The target is ribosomal protein S18 acetylase RimI from Paenibacillus.

Target sequence: MLRLRKPKRDDPLIYKLIVKELIPQSHLQWDQQQILDDLPDRLGEGVTYVETTRGRFMGFIHVFKHQENLVIDMLAVDSRYQGTGIGSKLLEKAEHYGLLKKCRQSVLLSDYGNEQAKRFYLRHGYHIARFLPSVICYEMTKKL

Starting nanobody, numbered sequentially along the chain: EVQLVESGGGLVQAGGSLRLSCVASGITHRFKYVAWYRQPPGNERDWVATIIGFFIAYADSVKGRFTVSRDNAKNTLYLQMNSLEPEDTATYYCWDLFDEIWGQGTLVTVSS

Structure prediction before any mutation:
């Protein structure tokens, strides 16, 4: 079931997915306590959608509007449910939110070495807009 | 409209410390995607440090000496600079990735 985040119920599970699925895909520095401290405020700006079925927390997406951009801040799907269309469903829901908010494009940063994410976003109509050498990430965009 | 204002610069002796602040106003995303840059006199702007999401990256020249942090309640980004060297002399700027705007900068002068 695709739904809005419920902080008390979902935030511990979102944290676990960040550590399990997002952190290993990055070469950048990170701090577990900083993530725990920042997560409620970070997720409270914009919108977070979650996908759950029969008590199984399968994935989430967090996005926010910044001027005319929909920023895809985080998208993670539990590895047990990857390749089943959950990521696409979350992304499409968030892009619809962007359309309702009058965003003109969607934008994200993808780690250079994360080929799976790159292929996923290319498949959904994103293109590489630029490379950011300081953080070794692609900026990827899609016109909405 | 988002505005970025840097402060905390000044004159400091080599080996000393300074803490720079960057205050944002308007529709900012609380320093989720931000960077510090610096421009030495007569030179181009150099990258110093970046926050993207939960991740932080530093230029090799400042690793171990400089630390970024943020206070979302005050909508303020900080750059703690320790063990300053004369080569750190520059105007320091904060920059928001998605707003693509620069502040006016704050001058740091490190004397030998």
């Amino acid at each position: 079931m695709l739904r809005l985040r419920k902080p008390k119920r979902d935030d511990p599970l979102i944290y676990k997915l960040i550590v399990k699925e997002l952190i290993p895909q990055s070469h950048l520095q990170w701090d577990q306590q900083q993530i725990l401290d920042d997560l409620p405020d970070r997720l409270g700006e914009g919108v977070t959608y979650v996908e759950t079925t029969r008590g199984r927390f399968m994935g989430f997406i967090h996005v926010f509007k910044h001027q005319e951009n929909l920023v895809i801040d985080m998208l993670a799907v539990d590895s047990r449910y990857q390749g089943t269309g959950i990521g696409s469903k979350l992304l499409e829901k968030a892009e619809h939110y962007g359309l309702l908010k009058k965003c003109r494009q969607s934008v994200l940063l993808s780690d250079y070495g994360n080929e799976q994410a790159k292929r996923f976003y290319l498949r959904h109509g994103y293109h590489i807009a630029r490379f950011l050498p300081s953080v070794i990430c692609y900026e990827m965009t899609k016109k909405l | 409209e988002v505005q970025l204002v840097e402060s905390g610069g000044g004159l400091v002796q080599a080996g000393g410390s300074l803490r720079l602040s960057c205050v944002a106003s308007g529709i900012t995303h609380r320093f989720k995607y931000v960077a510090w840059y610096r421009q030495p006199p007569g030179n181009e702007r150099d990258w110093v440090a970046t926050i993207i999401g939960f991740f932080i990256a530093y230029a090799d020249s400042v690793k171990g000496r400089f630390t970024v942090s943020r206070d979302n309640a005050k909508n303020t980004l900080y750059l703690q600079m320790n063990s300053l060297e004369p080569e750190d002399t520059a105007t320091y700027y904060c920059w928001d990735l998605f707003d693509e705007i620069w502040g006016q900068g704050t001058l740091v002068t490190v004397s030998s």

Every structure and outcome here was computed, and none rests on a binding measurement.

The first candidate carried F54→L in the binder's CDR2, where the phenylalanine lay against the target's I18, I35, L39, R42 and M74. It ranked higher than the start and became the best design so far. Leucine kept these contacts except L39. Elsewhere, binder D96 gained a hydrogen bond to target H66 as binder H29 lost one. This largely hydrophobic patch may accommodate a smaller, nonaromatic side chain more comfortably.

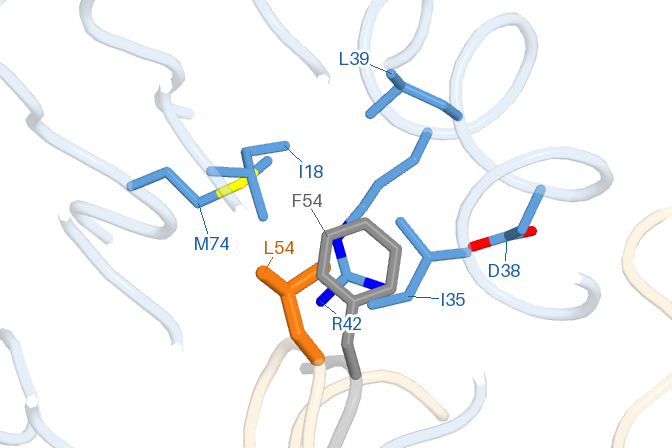
F54→L near target I18, I35, R42 and M74, with the old side chain gray, the new one orange and target residues blue. Throughout, dashed lines are the polar contacts of just the one model drawn; only those that persist from model to model count as bonds in the text.

Next came Y33→D in CDR1. The tyrosine touched the target's F64, V71 and L109 and hydrogen-bonded to its D73. This candidate ranked far lower and was dropped. Aspartate made no lasting contact with the target, probably because it was too short to cover the hydrophobic surface and brought a negative charge toward D73.

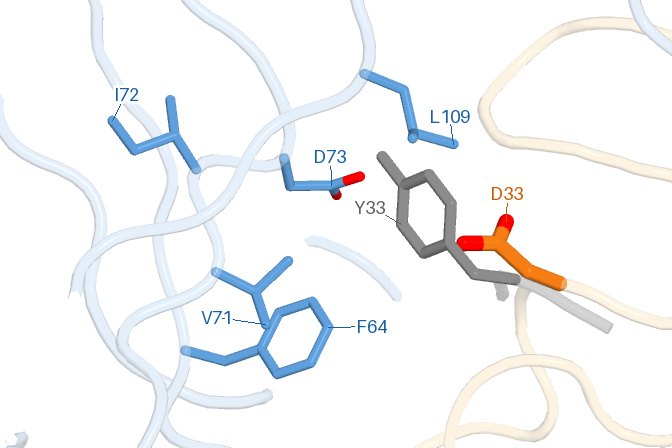
Y33→D with target F64, V71, D73 and L109.

H29→N/R30→Y/I56→T altered CDR1 and CDR2 together. Binder H29 had only grazed the target's E45 and F64, R30 had no stable partner, and I56 formed a backbone-to-backbone hydrogen bond with target Q29. The combination ranked higher, and all three swaps were carried forward. N29 now rested against E45, Y30 reached target H66, and T56 preserved the backbone bond. The added CDR1 contacts may have helped, though this comparison could not separate the swaps.

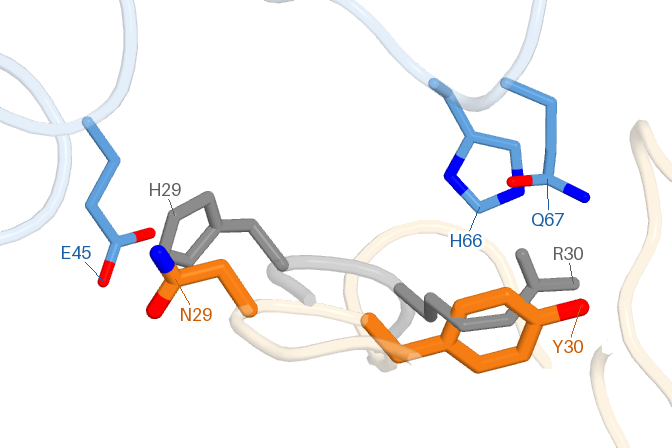
R30→Y and H29→N beside target E45, H66 and Q67.

F55→H changed a CDR2 ring that nestled among the target's I23, S26, L28 and W30. The result ranked far below the best design so far. Histidine still touched L28 and W30 and formed hydrogen bonds to S26 and W30, but it lost I23, and binder T56 lost its backbone bond to target Q29. The new polar interactions apparently could not replace the fit of the hydrophobic ring.

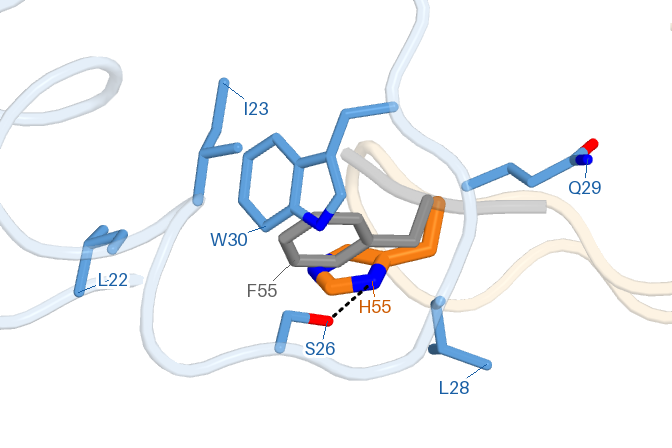
F55→H among target I23, S26, L28 and W30.

F55→I put an aliphatic side chain in place of the same phenylalanine, with its contacts to target I23, S26, L28 and W30. It too ranked far lower, so F55 stayed. Isoleucine reached only L28 and W30, the backbone bond to Q29 again disappeared, and binder L97 and F98 came away from target L109. Hydrophobicity alone seemed insufficient without the ring's reach and flat shape.

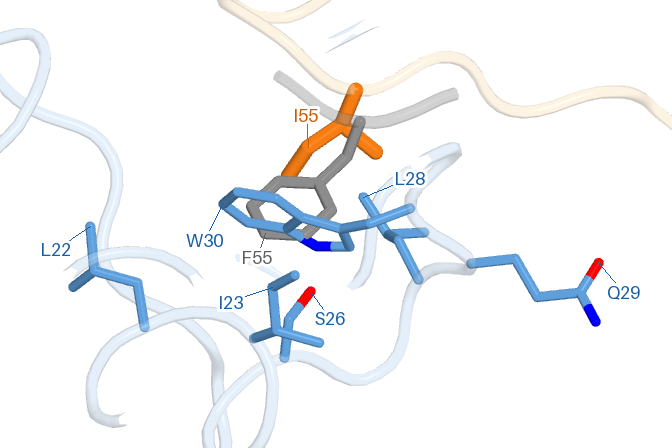
F55→I with target I23, S26, L28 and W30.

With L54→I, the binder exchanged a leucine that by then touched target I18, I35 and M74 for its isomer. The ranking was essentially unchanged, and leucine was retained. Isoleucine met I35, R42 and M74, suggesting that the patch tolerated either branching pattern at this size.

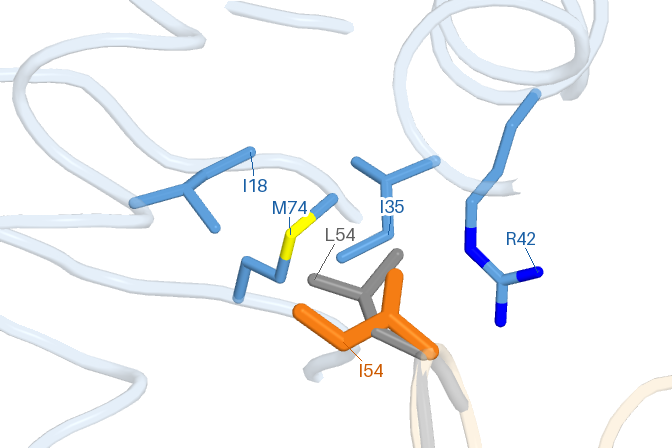
L54→I near target I18, I35, R42 and M74.

Another candidate combined K32→F/G53→T/L54→F. In CDR1, K32 lay along target F64 and E45 and formed a salt bridge with the latter. In CDR2, G53 hydrogen-bonded through its backbone to target R42, and L54 touched I18, I35 and M74. The set ranked lower and was discarded. F32 met R42, E45 and F64, while T53 kept the backbone bond, touched M74 and hydrogen-bonded to D73. F54 spread across W30, I35, D38, L39, R42 and M74. Losing the salt bridge or restoring the previously less favored phenylalanine may have outweighed the extra contacts.

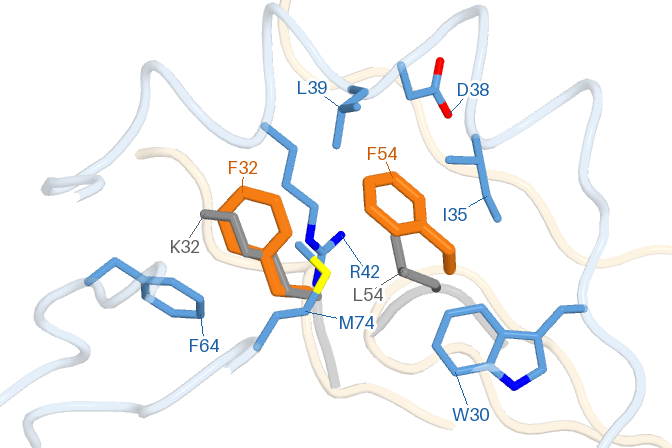
L54→F and K32→F with target W30, I35, R42, F64 and M74.

Y30→K replaced the CDR1 tyrosine resting on target H66. Lysine ranked lower, leaving Y30 in place. The new side chain found no consistent partner, much like the original arginine. A ring probably sat against the histidine more readily than a flexible, positively charged chain did.

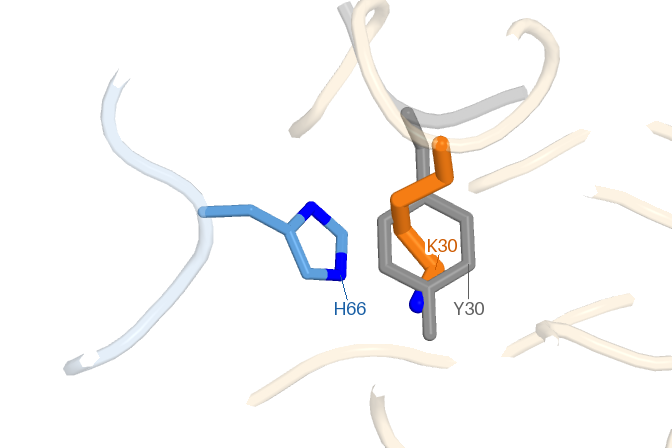
Y30→K beside target H66.

Y30→T/F98→W/D99→L paired a CDR1 swap with two in CDR3. Y30 had touched target H66, F98 had covered V71, V107 and L109, and D99 had hydrogen-bonded to H66 while touching Q67. The candidate ranked about level with the best design so far and was not adopted. T30 only brushed H66, W98 kept the hydrophobic contacts and added a hydrogen bond to target E139, and L99 lay against H66 and Q67. Gains and losses may have canceled, or each swap may have mattered little.

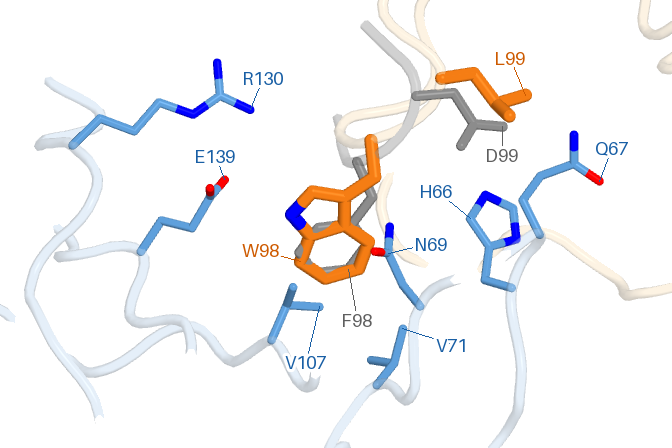
F98→W and D99→L near target H66, Q67, V71, V107 and E139.

F98→L was tested alone, removing the binder's ring from the target's V71, V107 and L109. It ranked lower, and phenylalanine was kept. Leucine held on to V71 but otherwise shifted to F64 and H66, and binder D96 lost its hydrogen bond to H66. A large aromatic side chain seemed better able to span this stretch of the target's strands.

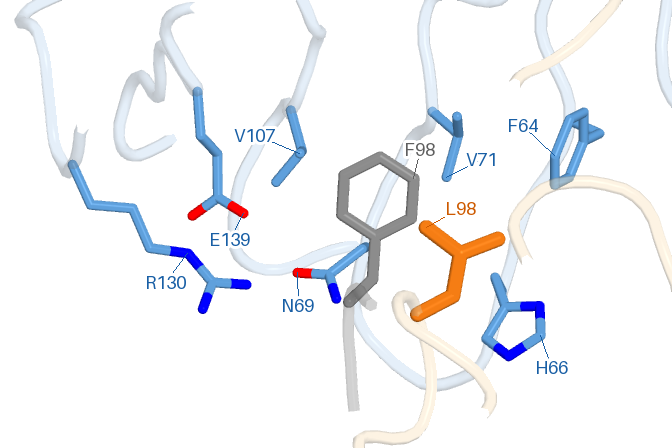
F98→L with target F64, H66, V71 and V107.

F55→L returned to the binder position that touched target I23, S26, L28 and W30. This candidate also ranked lower and was set aside, although the drop was smaller than with histidine or isoleucine. Leucine contacted only L28, consistent with a site that needed phenylalanine's shape. The contacts did not explain why it fared better than isoleucine.

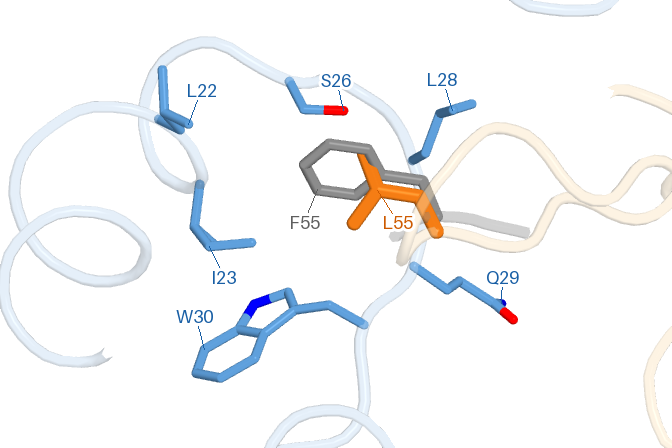
F55→L among target I23, S26, L28 and W30.

G53→L/L54→I/F55→Y changed consecutive CDR2 residues. G53 supplied the backbone bond to target R42, L54 touched I18, I35 and M74, and F55 met I23, S26, L28 and W30. Together the swaps ranked far lower, and none was kept. Yet L53 retained the backbone bond, I54 lost only I18, and Y55 had the same partners as phenylalanine, so the contacts offered little explanation. Because L54→I alone had been neutral, bulk at 53 or the added hydroxyl at 55 was the likelier cause.

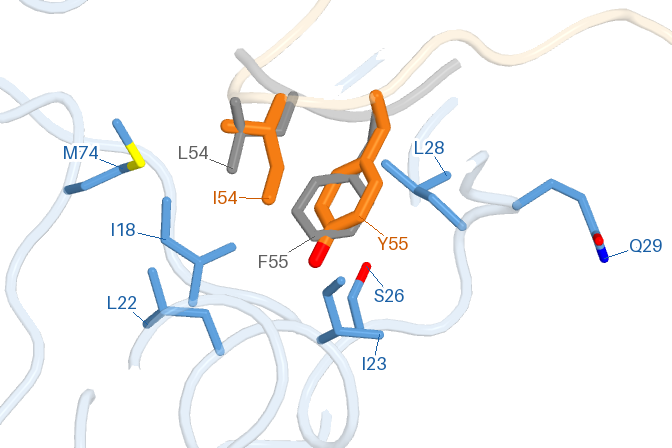
F55→Y and L54→I near target I18, I23, S26, L28 and M74.

In Y33→I/D96→E/E100→R, the binder gave up the tyrosine that touched target F64, V71 and L109 and bonded to D73. Its CDR3 also exchanged D96, hydrogen-bonded to target H66, and E100, salt-bridged to target R130. This design ranked much lower and went no further. I33 reached only L109, and E96 scarcely met H66. R100 formed a salt bridge with target E139 but placed its positive charge against R130. Any of these changes could have contributed to the fall.

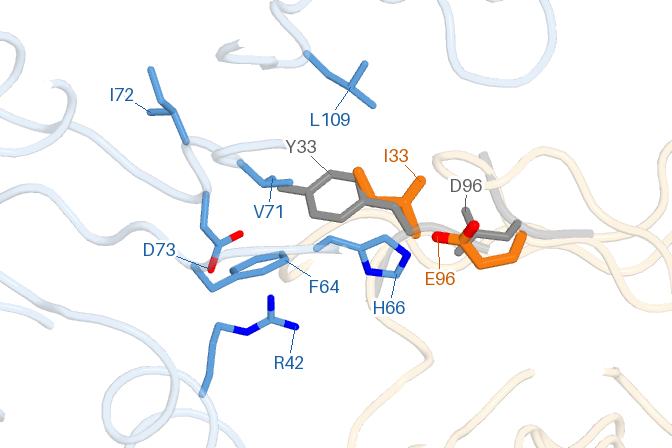
Y33→I and D96→E with target F64, H66, V71, D73 and L109.

Y33→F removed just the hydroxyl from the binder residue that lay against target F64, V71 and L109 and hydrogen-bonded to D73. The candidate ranked lower, so tyrosine remained. Phenylalanine preserved the ring contacts but could not bond to D73. Since the drop was milder than with aspartate, both the ring and its hydroxyl appeared to contribute.

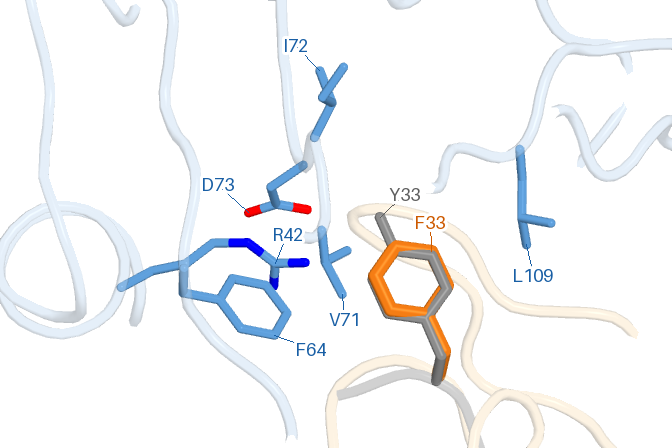
Y33→F beside target F64, V71, D73 and L109.

D99→S shortened and neutralized the CDR3 residue that hydrogen-bonded to target H66 and touched Q67. It ranked higher and became the best design so far. Serine made only glancing contact with either residue, but binder F98 gained contacts with target L108 and E139, and binder K32 with target R42. The smaller, uncharged side chain may have let the loop settle more favorably, making the lost hydrogen bond dispensable.

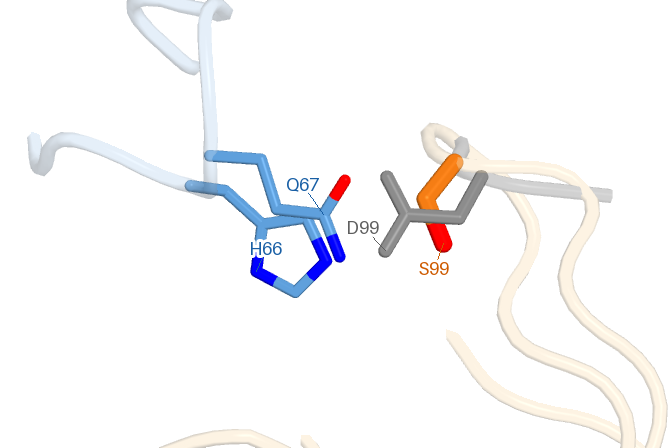
D99→S near target H66 and Q67.

That candidate was the best overall. It carried H29→N/R30→Y/F54→L/I56→T/D99→S, ranked far higher than the start, and had a confidently predicted interface.

Final sequence: EVQLVESGGGLVQAGGSLRLSCVASGITNYFKYVAWYRQPPGNERDWVATIIGLFTAYADSVKGRFTVSRDNAKNTLYLQMNSLEPEDTATYYCWDLFSEIWGQGTLVTVSS

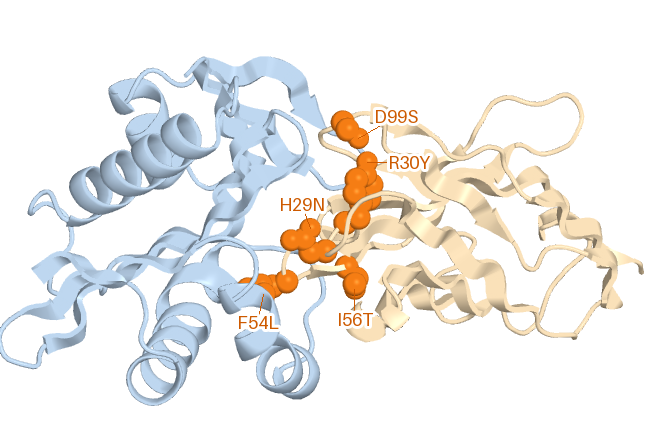
The final complex, with the target pale blue, the binder pale orange and side chains that differ from the start shown as orange spheres.

For this target, the predictions favor aromatic side chains at three binder positions. Position 55 prefers phenylalanine against target I23, S26, L28 and W30. Position 33 prefers tyrosine, whose ring covers F64, V71 and L109 while its hydroxyl bonds to D73. Position 98 prefers phenylalanine over V71, V107 and L109, with tryptophan possibly tolerated. Around these, the models favor leucine or isoleucine at 54 near target I35 and M74, tyrosine over lysine at 30, and serine over aspartate at 99.

The best model also retains salt bridges from binder K32 to target E45 and from binder E100 to target R130, along with hydrogen bonds from binder G53, T56 and D96 to target R42, Q29 and H66, respectively. These positions were changed only in combinations, so their individual worth is uncertain. The predictions argue against shrinking the three aromatic side chains, putting a negative charge at 33, or trading hydrophobic fit for hydrogen bonds at 55, and they suggest caution with bulk at 53.